# Substitutions in a nanobody against a lipoyl-binding domain

The starting design was a nanobody modelled against a lipoyl-binding domain-containing protein from unclassified Planctomycetota.

Target: MPELGIEDQPIVVSLWLVEQGSRVAEGEPLLEVLAGPATVDLPAPADGVLIEKLVEEDDPLVVGQRLAVIESD

Starting nanobody: DVQLVESGGGLVQAGGSLRLSCAASGFTFSDYFMYWGRQAPGKGREWVSGITRRGRPFAYASSVKGRFTISRDNAKNTLYLQMNNLKPEDTALYYCVKRKHRGGHGRGSDDEYFYWGQGTQVTVSS

Structure prediction before any mutation:
Amino acid sequence: MPELGIEDQPIVVSLWLVEQGSRVAEGEPLLEVLAGPATVDLPAPADGVLIEKLVEEDDPLVVGQRLAVIESD
Amino acid sequence: DVQLVESGGGLVQAGGSLRLSCAASGFTFSDYFMYWGRQAPGKGREWVSGITRRGRPFAYASSVKGRFTISRDNAKNTLYLQMNNLKPEDTALYYCVKRKHRGGHGRGSDDEYFYWGQGTQVTVSS
């Protein structure tokens, strides 16, 4: 695996894995993000409905970035 | 068929500059994250830089940060690497790299997730 020498580089949004308005389960992958060539899936924090997407594809992400609004059951 | 054709390599003195190009075809170029990679003699492949679909650079190897600039022109289906203040340590075969899928999802090893071009040789003399 090639080395990742990418300090201080932003993580970026790759794809939303669910549609707005969809029901989600806790732990279900919601958003794929990239750290250089590496892929990371970010999970739903709770059961509920994805009400709003707060970021879009190609957006850089920062620490504490809010990603979505989920209306929990 | 995916084709990635690198050009612009050559022999340059330390401190010099080169601009690499990658002509891409066989896919919708603007839908994909793109990267430059390189392989120095006797070493493994190294990621150099990455760029988002819409042209935001988002990754640079620490050894090239501040000296290299990745860019793309989606209207021309071309990826670029501007290399300034070149050092002998930058001597390598430079590859244009495409993810196999629009996102990062794939199966198998990390190497199975990417198409690598044929490479263009950059040689930096002291």
């Amino acid at each position: 695996m090639p080395e990742l020498g990418i300090e201080d580089q932003p993580i970026v949004v790759s794809l939303w894995l669910v549609e707005q308005g969809s029901r989600v389960a806790e732990g279900e992958p919601l958003l794929e993000v990239l750290a250089g060539p590496a892929t990371v899936d970010l999970p739903a924090p709770a059961d509920g409905v994805l009400i709003e997407k707060l970021v879009e594809e190609d957006d850089p992400l920062v620490v504490g970035q809010r990603l979505a609004v989920i209306e929990s059951d | 068929d995916v084709q990635l054709v690198e050009s612009g390599g050559g022999l340059v003195q330390a401190g010099g500059s080169l601009r690499l190009s990658c002509a891409a075809s066989g896919f919708t170029f603007s839908d994909y994250f793109m990267y430059w990679g390189r392989q120095a003699p006797g070493k493994g492949r190294e990621w150099v830089s990455g760029i988002t679909r819409r042209g935001r650079p988002f990754a640079y190897a620490s050894s090239v940060k501040g000296r290299f600039t990745i860019s793309r022109d989606n209207a021309k289906n071309t990826l670029y690497l501007q290399m300034n203040n070149l050092k002998p340590e930058d001597t390598a075969l430079y590859y244009c790299v495409k993810r196999k899928h629009r996102g990062g999802h794939g199966r198998g090893s990390d190497d199975e997730y990417f198409y690598w071009g044929q490479g263009t040789q950059v040689t930096v003399s002291s």

Residues are numbered sequentially along each chain, without an antibody numbering scheme. The binder's F33, Y35, F58 and F114 lay across a largely nonpolar patch formed by target V12, L34, G36 and P37. Beside it, binder R53 formed salt bridges with target E57 and D58, while CDR3 reached target E32.

All structures and binding effects described here were computed, not measured. Each step altered the best design so far, called the template, and was compared with it.

## Step 1: R56K/A59D

The model predicted impaired binding for R56K/A59D. In CDR2, R56 had rested against target P60, and the backbone of A59 had hydrogen-bonded to target Q9. The variant could not be placed reliably, leaving the cause unclear, and the template was retained.

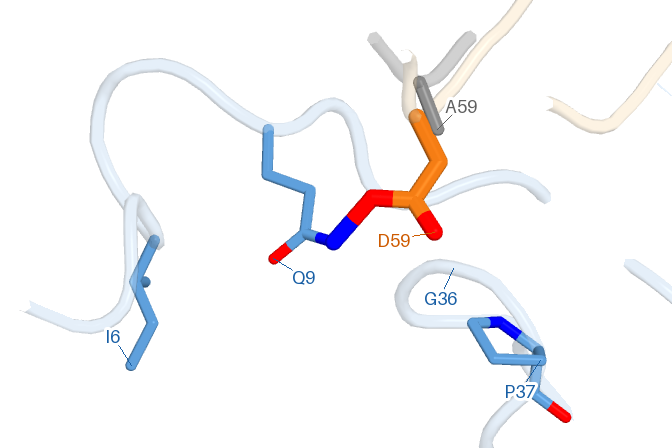
A59D near target Q9, G36 and P37, with the old side chain gray, the new one orange and target residues blue. These views use one predicted model apiece and draw its polar contacts as dashes; the text goes by what most predictions agree on, which may be fewer bonds.

## Step 2: R54K/R56N

R54K/R56N was classified as affinity-enhancing by the model. K54 kept the backbone hydrogen bond to target D58 and also lay against that residue. N56 made no lasting contact, so the contact with target P60 appeared dispensable. This variant became the template.

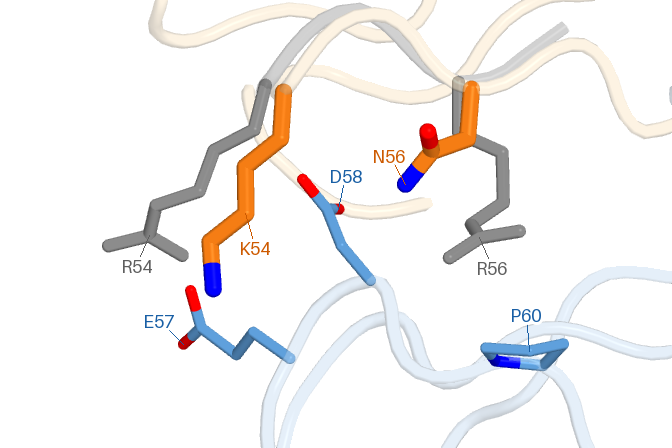
R54K/R56N with target E57, D58 and P60.

## Step 3: F33N/K54R

Here F33N/K54R sharply lowered predicted binding, leaving no dependable pose. In CDR1, F33 had covered target V12, S14 and L34, a surface that a small, polar asparagine would probably cover poorly. K54R merely restored the starting residue, making F33N the likelier cause. The pair was discarded.

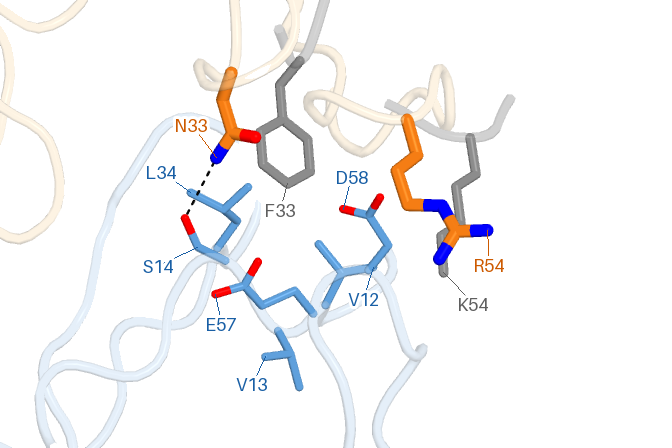
F33N/K54R with target V12, S14, L34 and D58.

## Step 4: F33Y/R53I

The model gave F33Y/R53I greatly impaired binding and an uncertain placement. Isoleucine could not reproduce the salt bridges from R53 to target E57 and D58, or its hydrogen bond to the backbone of target S14. Tyrosine added a hydroxyl beside nonpolar residues. Either could have contributed, and neither was kept.

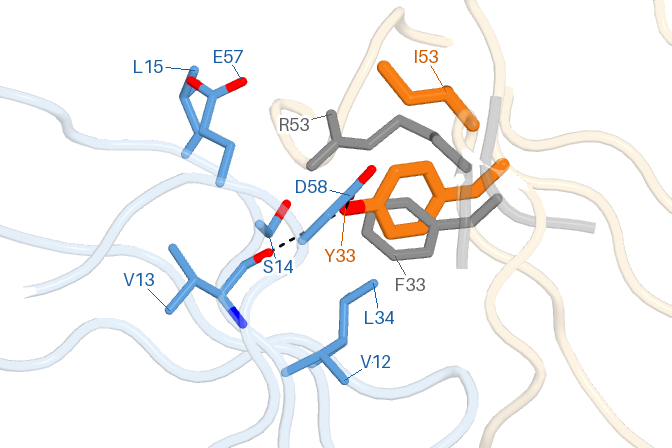
F33Y/R53I with target V12, S14, L34, E57 and D58.

## Step 5: K54R/G104S/S109L

K54R/G104S/S109L was predicted to be strongly affinity-reducing. R54 gained salt bridges to target D58 and D59, and L109 touched target P37 as serine had. However, S104 bonded to target E32 without glycine's backbone bond to target S14. Binder Y35 also lost hold of target G36, and framework W47 left target P2. These losses may have outweighed the new charge pairing. The template stood.

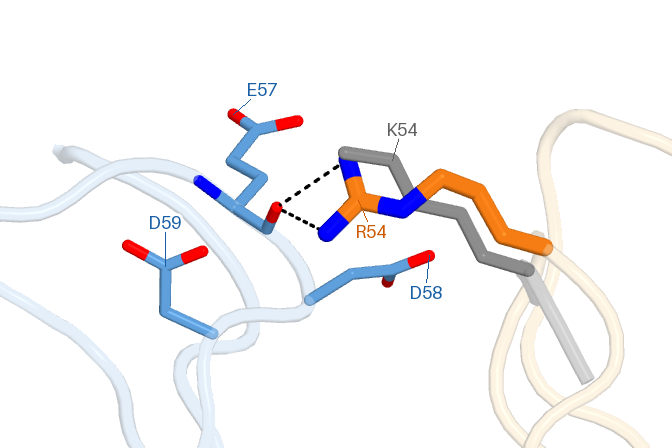
K54R with target E57, D58 and D59.

## Step 6: Y35S/R99L/G104R

Y35S/R99L/G104R lowered computed binding. Serine lost the tyrosine's contacts with target G36 and P37. In CDR3, L99 only grazed target L34 and lacked arginine's hydrogen bonds to target T39 and the P37 backbone. R104 gave up the backbone bonds to target S14 and E32. The pose shifted, and new contacts from binder K100, H101 and R102 apparently did not compensate. The variant was dropped.

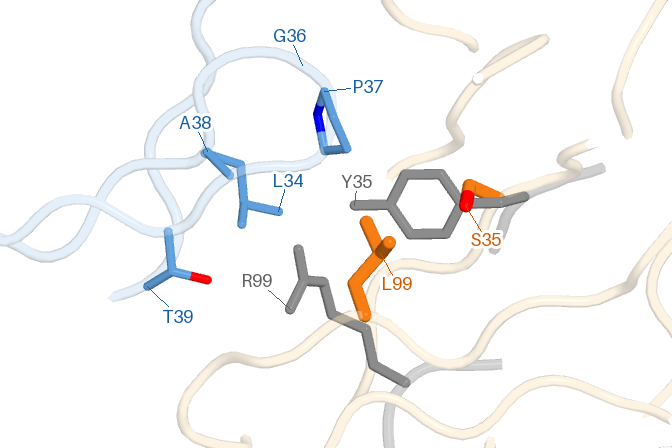
Y35S/R99L with target L34, G36, P37 and T39.

## Step 7: G103V/R107M

For G103V/R107M, the model indicated severely impaired binding. Both CDR3 positions had scarcely touched the target, and now V103 met target L15 and M107 met target A38. Meanwhile, binder Y35 lost its packing against target G36, and F114 left target P37. The added contacts seemed to come at the aromatic patch's expense, and the template was unchanged.

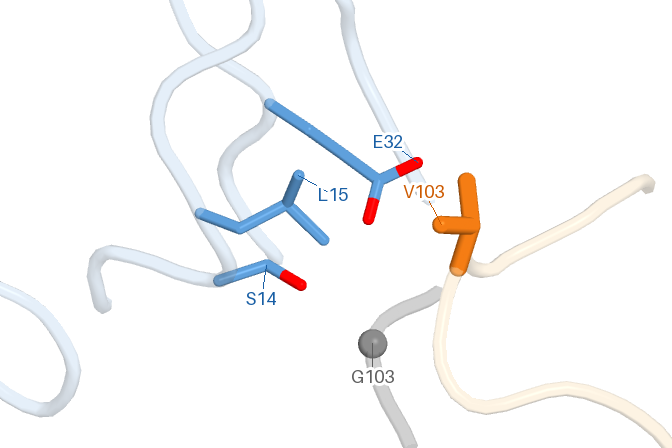
G103V with target S14, L15 and E32.

## Step 8: R99N/G108K/D111S

The computed classification of R99N/G108K/D111S was strongly affinity-reducing, with no trustworthy pose. G108 had only brushed target P37 and A38, and D111 had no regular partner. Asparagine may have been too short to replace R99 at target L34, P37 and T39, although its effect was not isolated. None was carried forward.

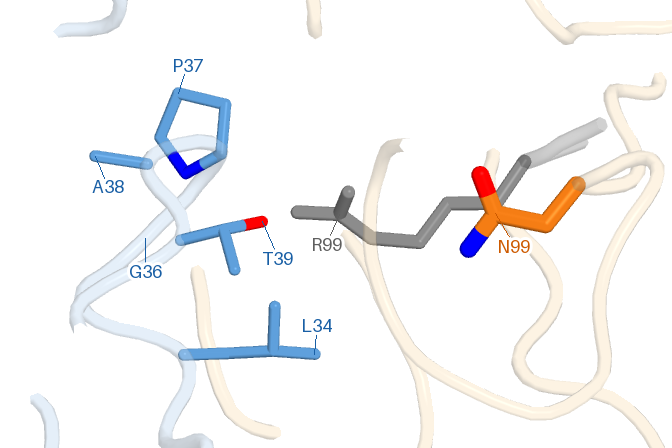
R99N with target L34, P37 and T39.

## Step 9: G104H/D111Y

Here G104H/D111Y lowered predicted binding. H104 reached target L17 and kept the backbone bond to target E32, but not that to target S14. Y111, like the aspartate, found no stable partner. Binder Y35, W47 and R53 each lost some packing, suggesting a disturbance beyond CDR3. The pair was set aside.

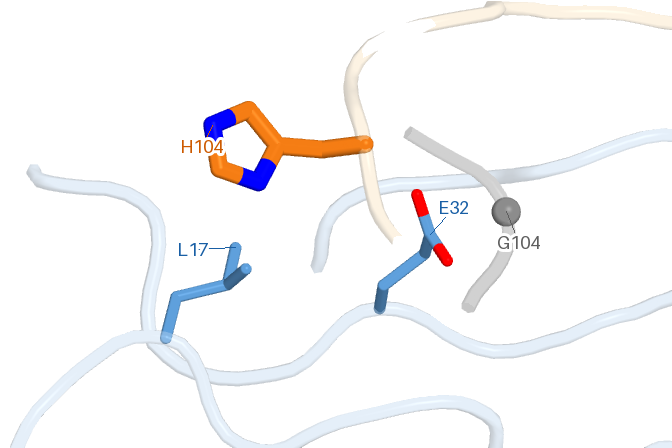
G104H with target L17 and E32, the old binder superimposed on the new pose.

## Step 10: Y35N/G106A/F114L

Modelled binding was greatly impaired by Y35N/G106A/F114L, and the pose was unresolved. G106 had only skimmed target T39, but Y35 and F114 had both lain against target P37. Aromatic rings pack well against proline, so removing both plausibly undermined this site. The template remained.

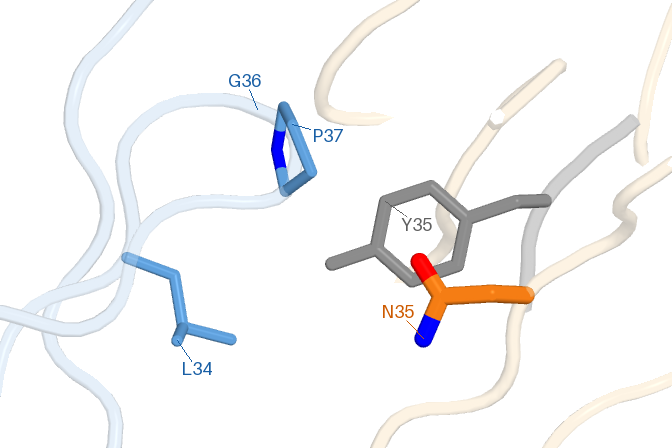
Y35N with target L34, G36 and P37.

## Step 11: K54R/G103R/G104E

K54R/G103R/G104E was computed to be affinity-enhancing. R54 formed salt bridges with target D58 and D59 and a hydrogen bond to the target E57 backbone. Neither R103 nor E104 held a target contact, so the backbone bonds of G104 were lost. Nearby, however, binder R99 gained a hydrogen bond to target S14, while R102 met target L17 and paired with target E32.

R54 had made the same contacts in step 5, so these alone did not ensure a gain. A rearranged CDR3 may have helped. All three substitutions entered the template.

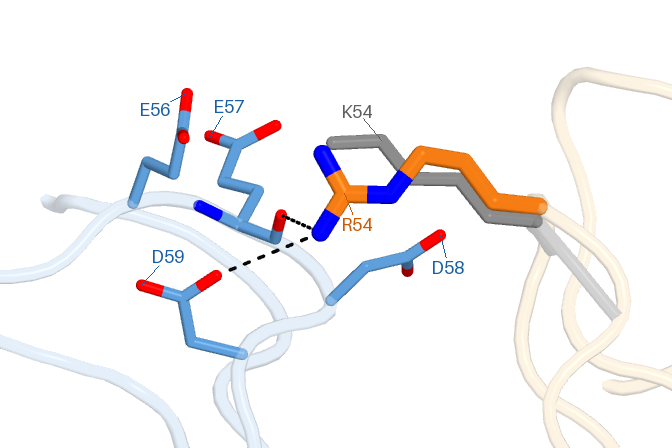
K54R with target E56, E57, D58 and D59.

## Step 12: Y113W

Y113W raised predicted binding. The CDR3 tyrosine had made no persistent contact, whereas tryptophan settled against target T39, and binder R102 gained packing against target E32. The larger ring probably spanned a gap that tyrosine could not. As the sole substitution, Y113W accounted for the gain, and it was kept.

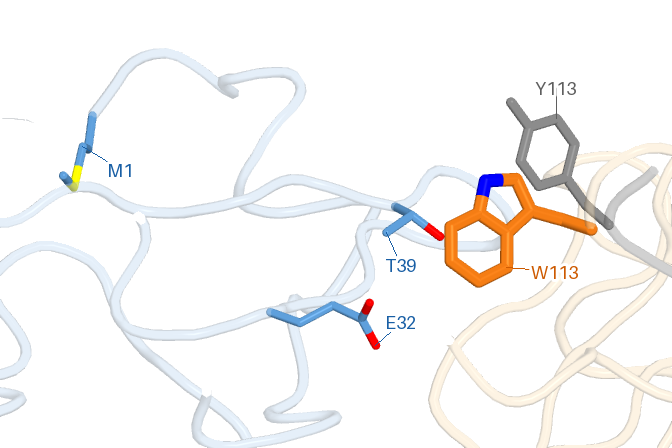
Y113W with target M1, E32 and T39.

## Step 13: Y35D/F58R/R99S

The prediction for Y35D/F58R/R99S was greatly impaired binding, without a credible pose. Charged side chains replaced Y35, beside target G36 and P37, and F58, over target V12, L34 and G36. Burying charge there would probably be costly. Serine also could not supply the salt bridge that R99 now made with target E32. The variant was rejected.

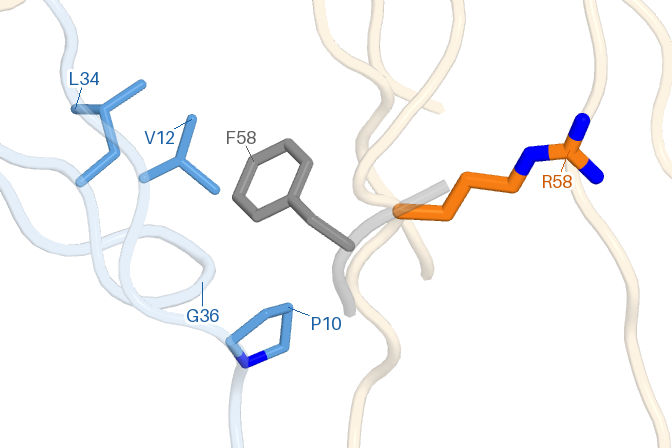
F58R with target P10, V12, L34 and G36.

## Step 14: F33W/R53M/R102I

The model classed F33W/R53M/R102I as strongly affinity-reducing and could not position it with confidence. Nonpolar residues removed the charge that paired R53 with target E57 and D58, and R102 with target E32 and D41. Tryptophan may also have fitted poorly in the site of F33. These effects could not be separated, and the template stood.

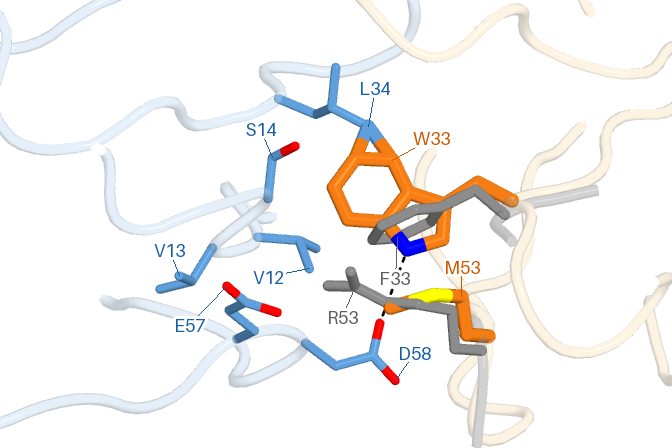
F33W/R53M with target V12, S14, L34, E57 and D58.

## Step 15: R99K

Here R99K lowered computed binding. Lysine kept the hydrogen bond to target T39 but lost the one to target S14, the salt bridge to target E32 and the packing against target L34. Binder R102 also lost its packing against target E32. Charge alone seemed insufficient, perhaps because arginine's broad guanidinium group can engage several partners at once. R99 was retained.

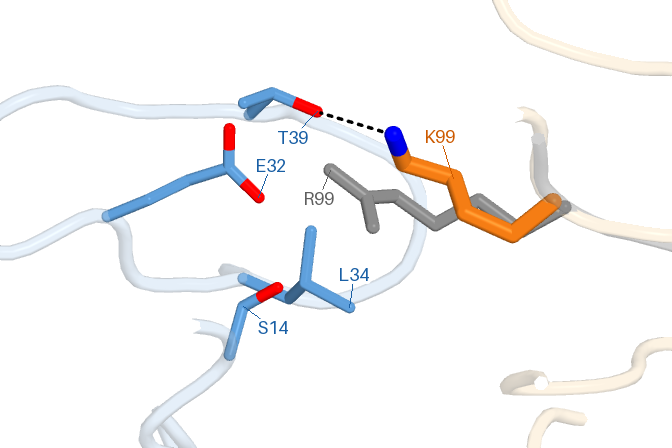
R99K with target S14, E32, L34 and T39.

## Step 16: R54H/H101V

The model predicted impaired binding for R54H/H101V. H54 still lay against target D58 and hydrogen-bonded to it, but lost the salt bridges to target D58 and D59 and the bond to the target E57 backbone. Shorter and mostly uncharged, histidine probably suited this acidic loop less well. V101 lost histidine's faint contact with target L15. Neither substitution was adopted.

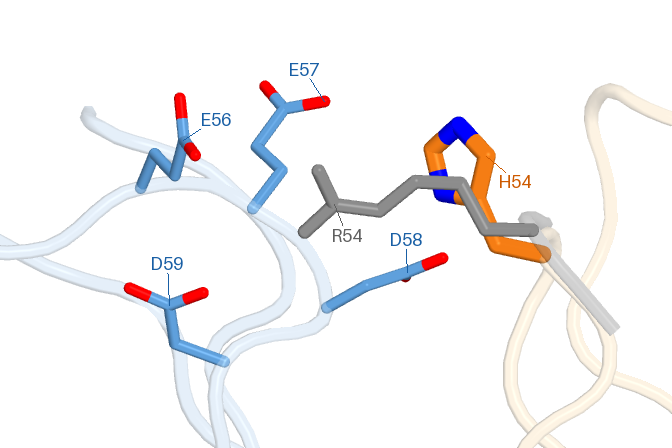
R54H with target E57, D58 and D59.

## The final design

The best design was the template from step 12, carrying R56N/G103R/G104E/Y113W, with position 54 restored to arginine. Its predicted binding was far better than that of the start, and its interface was modelled with confidence.

Final nanobody: DVQLVESGGGLVQAGGSLRLSCAASGFTFSDYFMYWGRQAPGKGREWVSGITRRGNPFAYASSVKGRFTISRDNAKNTLYLQMNNLKPEDTALYYCVKRKHRREHGRGSDDEWFYWGQGTQVTVSS

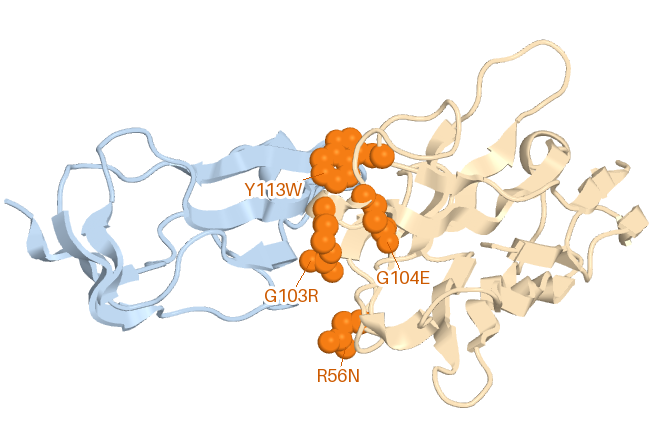
The final complex, with the target pale blue, the binder pale orange and side chains differing from the start as orange spheres.

## What the target wants from a binder

The predictions favored aromatic cover over target V12, L34, G36 and P37, supplied by binder F33, Y35, F58 and F114 and supported by W47. Tryptophan at binder position 113 extended that cover to target T39.

Around this patch, they favored long, positively charged side chains: binder R53 and R54 against target E57, D58 and D59, R102 against target E32 and D41, and R99 linking target S14, E32, L34 and T39. Lysine served at position 54 in an earlier template but fell short at 99. Binder positions 56, 103 and 104 needed no lasting target contact.

The predictions disfavored small polar or charged replacements for the aromatic residues, loss of charge at the contacting arginines, and CDR3 changes that loosened Y35 or F114 from the target. Only the preferences for W113 and R99 rested on single substitutions; the rest were inferred from combined changes.